Client: The target is dipeptidyl aminopeptidase from Paenibacillus: MECIVHFEVVHHGTDEIAKLRGLVMTPDKEKPTVDDMQEMLRMMGYEVHCTDEAALRFEPDRAGTDVEEIRIKKVDMGEEVYTPDMQLRAIAEQLMSKPNRSI

The starting minibinder is: DKKLIKAFDKLIKLLKKLRKKAKSKKDKKFYERSLDIVPDMKKQFKKKSNKKYKNDIYAELKYILFRLYKYAEKTGKDPKEFKDIMKELNQ

Consultant: All structures and changes in binding here are computed predictions, not measurements.

Client: What does D56E do to the binder?

Consultant: It is predicted to weaken binding greatly, so the starting sequence remains the working design. Asp56, on helix 3, hydrogen-bonds to the target's His11 and Tyr46 and rests against His11, Ala18 and Leu20. Glutamate keeps the charge but yields no reliable placement of the binder, suggesting that its extra length fits poorly.

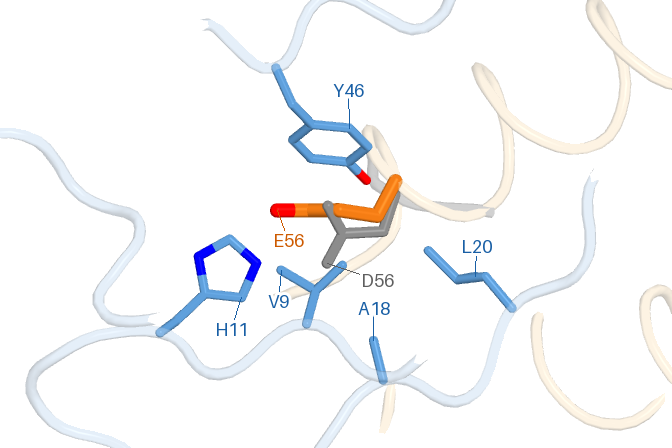
D56E overlaid on the earlier pose, with the old side chain gray, the new one orange, and target residues including His11 and Tyr46 blue. Dashes in these pictures mark polar contacts in a single prediction; some don't hold up in repeat predictions, and the text doesn't count them.

Client: And I64F, on the same helix?

Consultant: The modelled interaction gets much stronger, and the mutation joins the working design. Ile64 only grazes the target's Arg21 and Leu23, whereas Phe64 settles against Ile4 and Leu23. The larger ring probably covers a hydrophobic patch that isoleucine hardly reaches. The binder's Tyr53 also gains a hydrogen bond to target Thr14.

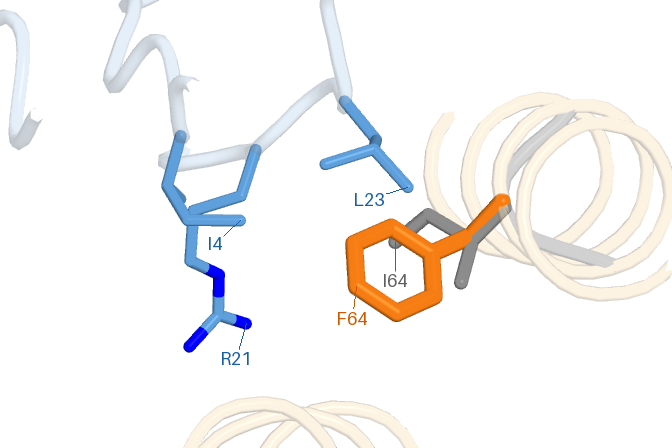
I64F beside the target's Ile4, Arg21 and Leu23.

Client: What about R67Q, a turn further along?

Consultant: Predicted binding is about the same, so Arg67 stays. Both side chains lie against the target's Leu23, a contact that apparently needs no positive charge. The binder's Ala59 picks up contact with target Met44, without evident benefit.

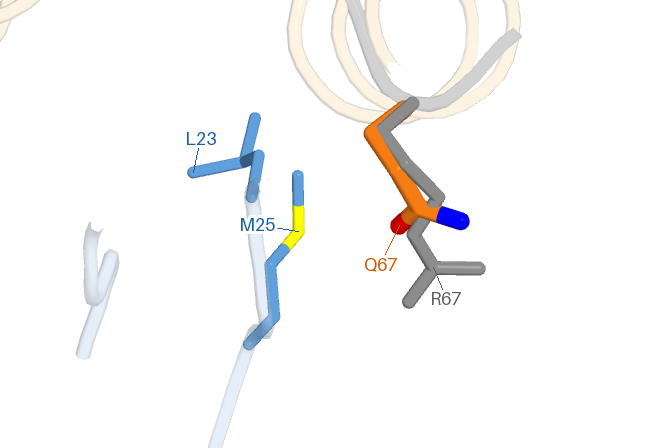
R67Q with the target's Leu23 and Met25.

Client: How does a step combining R33A+N50D+F66L fare?

Consultant: It is expected to hurt badly and is dropped. On helix 2, Ala33 loses arginine's salt bridge to target Asp76 and its hydrogen bonds to the Glu2 and Asp76 backbones. Loop residue Asp50 gains a hydrogen bond to target Thr14 but sits near the like-charged Glu16. Leu66 gives up phenylalanine's packing on target Met43, and the binder's Tyr53 loses contacts too. Any of these could contribute.

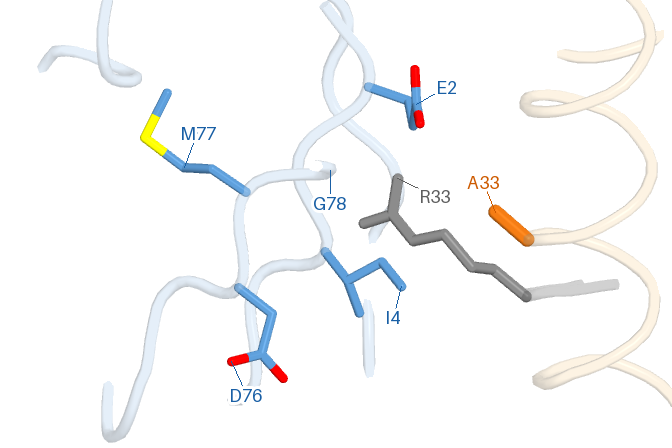
R33A near the target's Glu2, Ile4 and Asp76.

Client: What happens with F64V?

Consultant: The modelled interaction gets much weaker, so Phe64 stays. Valine makes no lasting target contact and seems too short to reach the target's Ile4 and Leu23. The binder's Phe30 and Tyr71 also lose packing, which new contacts from its Arg33 and Ile37 apparently cannot offset.

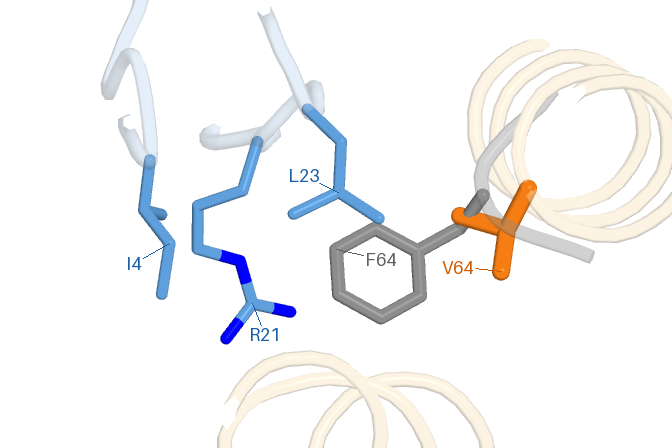
F64V with the target's Ile4, Arg21 and Leu23.

Client: And R67M?

Consultant: It leaves expected binding essentially unchanged and is not kept. Methionine holds arginine's contact with target Leu23 and adds Met25, so touching more of the target does not automatically improve a design.

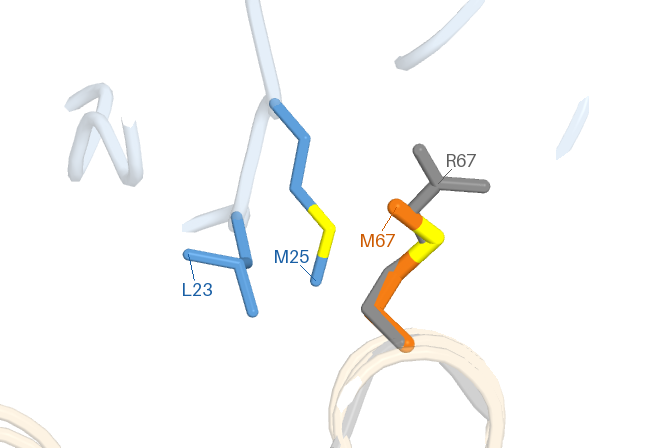
R67M beside the target's Leu23 and Met25.

Client: How does F64M compare with the working design?

Consultant: It is predicted to weaken binding and is set aside. Methionine still meets the target's Leu23 but misses Ile4, and contacts rearrange elsewhere, with the binder's Tyr53 losing hydrogen bonds. A broad, rigid ring appears to span this patch better than methionine, isoleucine or valine.

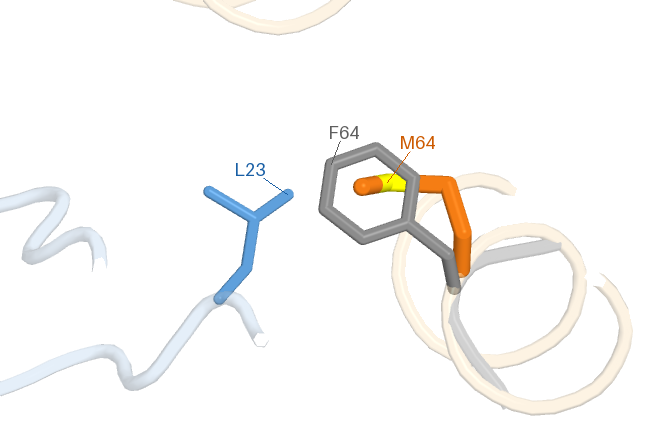
F64M at the target's Leu23, with the old binder overlaid on the new pose.

Client: What about I37W+E60K+Y63M?

Consultant: This step is expected to hurt severely and is discarded. In the working design, Ile37 on helix 2 touches the target's Ile4 and Arg21, and Glu60 on helix 3 pairs with that arginine. Tyr63 nestles among target Gly22, Leu23, Met40, Met43 and Met44, hydrogen-bonding to the Leu23 backbone. With all three replaced, no dependable complex emerges, and the blame cannot be divided.

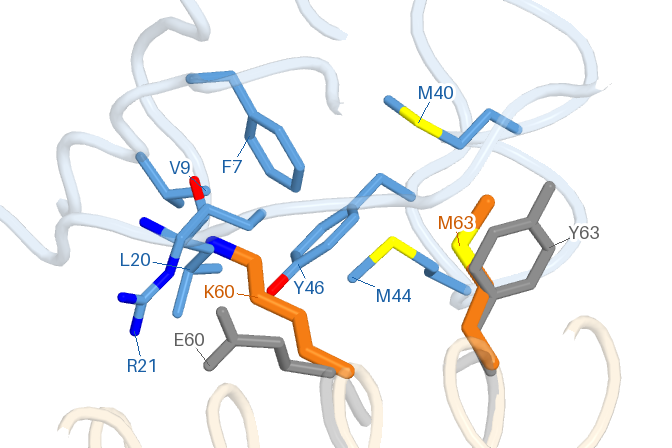
Y63M and E60K overlaid on the earlier pose, near the target's Leu20, Arg21, Met40 and Met44.

Client: And K52L, early in helix 3?

Consultant: The modelled interaction holds about steady, and Lys52 stays. Leucine preserves the packing against target His11 and Asp66, but loses the Asp66 salt bridge and a hydrogen bond to the His12 backbone. Those polar links seem dispensable, perhaps because water competes for them.

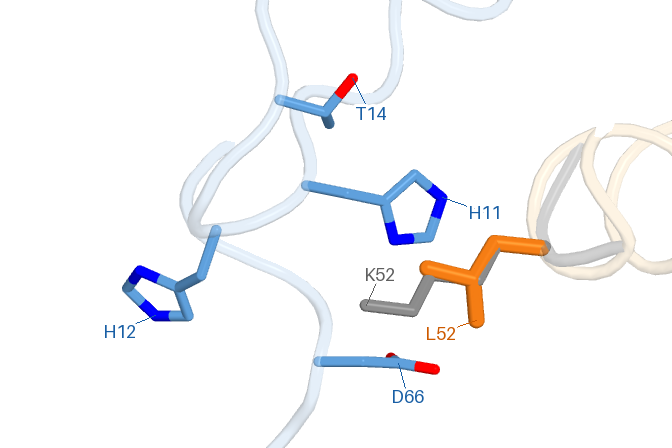
K52L with the target's His11, His12 and Asp66.

Client: What comes of K26E+D56E+F66A?

Consultant: Predicted binding weakens sharply, so none is kept. Glu56 retains the hydrogen bonds to target His11 and Tyr46 here, but no longer packs against His11 or Ala18. Ala66 loses target Met43, Glu26 on helix 2 loses a faint touch on target Glu2, and the binder's Tyr53 changes partners. D56E is unfavorable alone in the starting design, though the others may add to the damage.

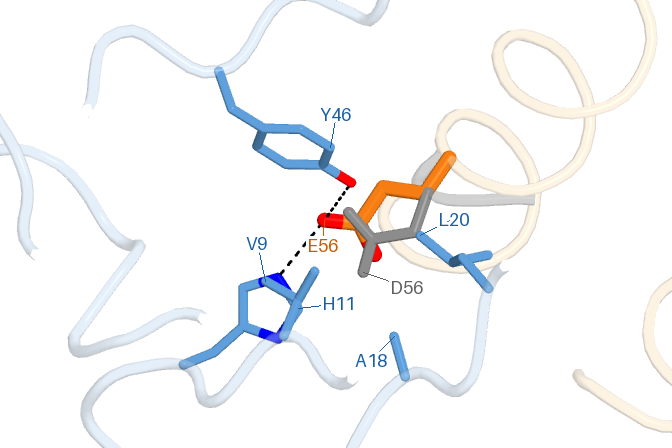
D56E among the target's His11, Ala18, Leu20 and Tyr46.

Client: What does F30Y do on helix 2?

Consultant: It is predicted to weaken binding greatly, so Phe30 remains. Phenylalanine lies against the target's Glu2, Leu23 and Met25, while tyrosine keeps only Glu2. The binder's Phe64 also loses target Ile4. The added hydroxyl may be hard to accommodate on this greasy surface, unsettling both rings.

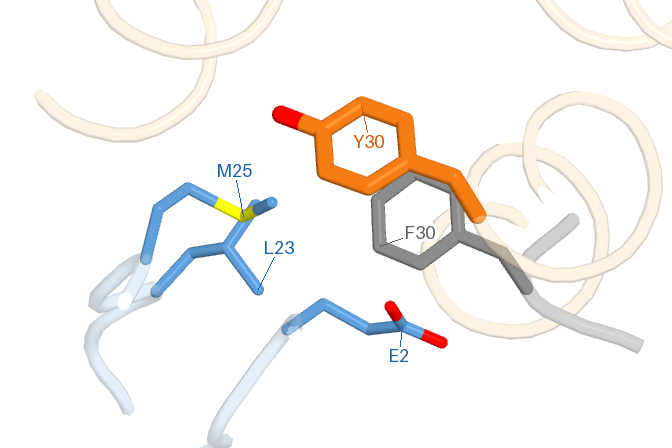
F30Y beside the target's Glu2, Leu23 and Met25.

Client: And I37D+D56N+R67V?

Consultant: The modelled interaction gets far weaker, and the working design stands. Asp37 loses isoleucine's packing on target Ile4 and Arg21. Asn56 keeps only target Leu20, without the hydrogen bonds to His11 and Tyr46, while Val67 still meets target Leu23. The whole binder shifts, so each loss could be a cause or a consequence.

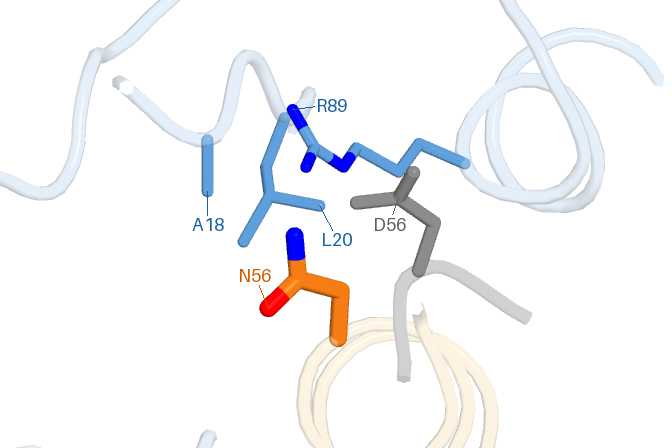
D56N near the target's Ala18 and Leu20, with the old binder overlaid on the new pose.

Client: How about A59L, within helix 3?

Consultant: It is expected to make little difference and is not adopted. Alanine just brushes the target's Met44, while leucine reaches Tyr46. There seems to be room for more bulk, but little reward.

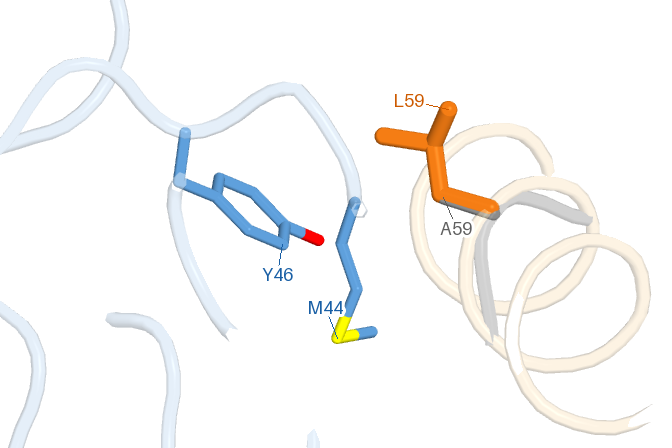
A59L with the target's Met44 and Tyr46.

Client: What follows from R33N+D56N+E60M?

Consultant: Together they are predicted to weaken binding drastically and are dropped. They remove the charged side chains that engage the target's Asp76, His11, Tyr46 and Arg21. The binder can no longer be placed with confidence, so neither new contacts nor individual effects can be read.

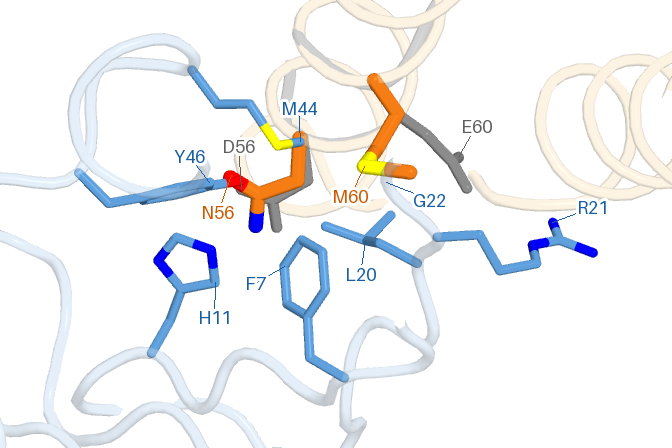
D56N and E60M overlaid on the earlier pose, near the target's His11, Arg21 and Tyr46.

Client: And E60K alone?

Consultant: It is expected to hurt greatly, so Glu60 stays. Glutamate rests on the target's Leu20, hydrogen-bonds to the Arg21 backbone and forms a salt bridge with that arginine. Lysine leaves no trustworthy binding arrangement, plausibly because it turns attraction into repulsion.

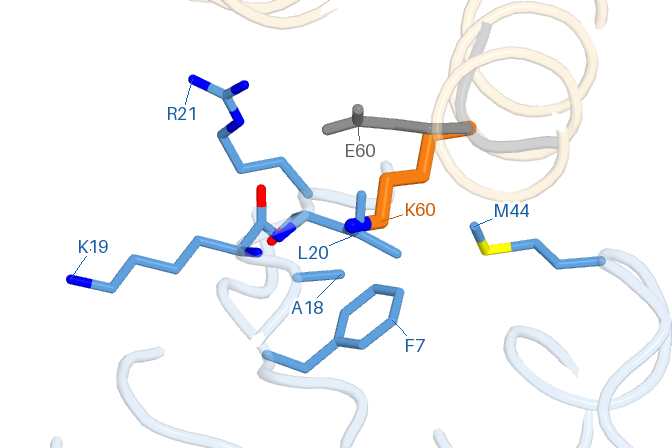
E60K overlaid on the earlier pose, beside the target's Leu20 and Arg21.

Client: What about the step K29R+D36N+Y53I?

Consultant: It is predicted to strengthen binding, and all three enter the working design. On helix 2, Arg29 merely skims the target, as lysine does, and position 36 makes no lasting contact either way. On helix 3, Ile53 keeps the packing on target Glu16 and Ala18 but sheds tyrosine's other contacts, including its hydrogen bonds. The binder's Asn50 now bonds to target Thr14. These contacts do not explain the gain, and no single mutation can take the credit.

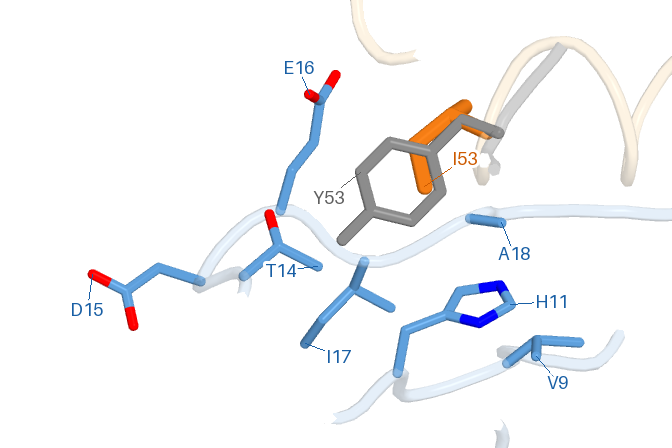
Y53I with the target's His11, Thr14, Glu16 and Ala18.

Client: How does D56Y+I57L+R67S fare?

Consultant: Modelled binding becomes much weaker, so none is carried forward. Tyr56 spreads over more of the target, including Val9 and Val67, but forfeits the hydrogen bonds to His11 and Tyr46. Leu57 sits more firmly on target Leu20, and Ser67 retains target Leu23. The extra packing may not repay the lost bonds, and the binder's Lys26, Phe30 and Arg33 lose contacts as well.

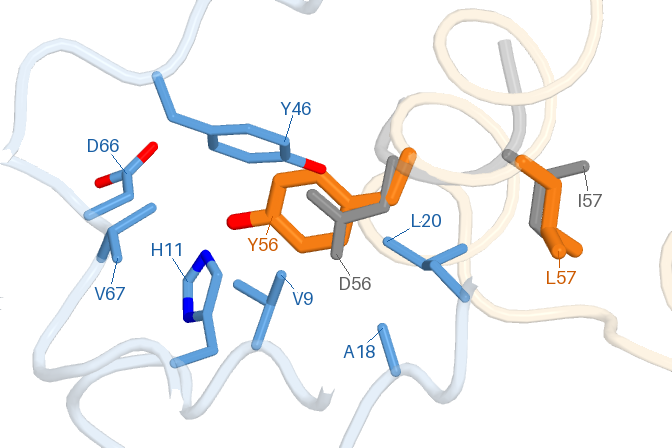
D56Y and I57L among the target's Val9, His11, Leu20 and Tyr46.

Client: And M41I, on helix 2?

Consultant: It is expected to hurt, and Met41 stays. Either residue only grazes the target's Arg21, so the effect is probably indirect, perhaps through branched isoleucine altering how the helices sit. The binder's Phe64 gains contacts and its Arg33 trades one for another, while Lys26 loses its salt bridge to target Glu2 and Phe30 loses target Met25.

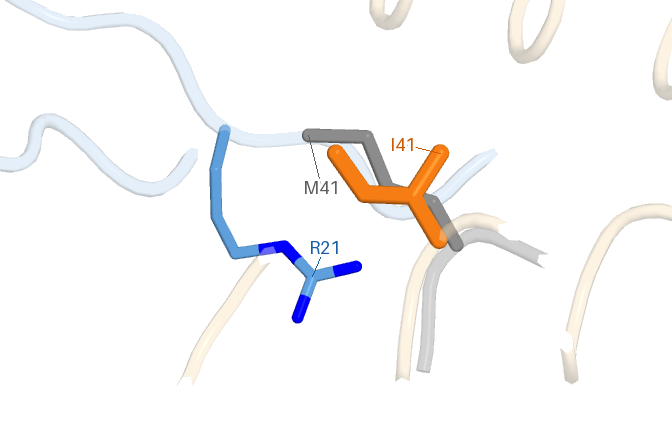
M41I beside the target's Arg21.

Client: Which design comes out best overall?

Consultant: The one carrying K29R+D36N+Y53I+I64F, with a confidently modelled interface and much stronger predicted binding than the start: DKKLIKAFDKLIKLLKKLRKKAKSKKDKRFYERSLNIVPDMKKQFKKKSNKKIKNDIYAELKYFLFRLYKYAEKTGKDPKEFKDIMKELNQ

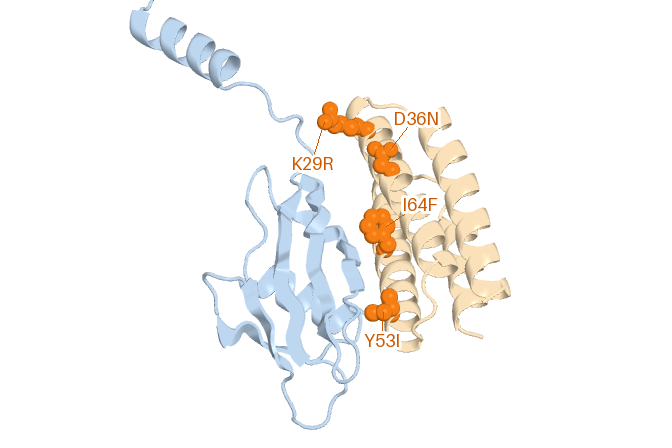
The final complex, with the target pale blue, the binder pale orange and side chains that differ from the start as orange spheres.

Client: What does this target want from a binder?

Consultant: The predictions favor phenylalanine at binder positions 30 and 64, covering the target's Ile4, Leu23 and Met25 between them. They also favor a short aspartate at 56 for target His11 and Tyr46, and glutamate at 60 for target Arg21.

The binder's Tyr63 and Phe66 lie on the target's methionine-rich helix, its Ile37 on target Ile4 and Arg21, and its Arg33 pairs with target Asp76. These look worth keeping, although they are only changed in combinations. Arg29, Asn36 and Ile53 are likewise supported only as a set. Binder positions 52, 59 and 67 tolerate the single mutations tried.

The predictions argue against lengthening the binder's Asp56, reversing the charge at 60, adding a hydroxyl at 30, using a smaller nonaromatic residue at 64, or replacing Met41 with isoleucine.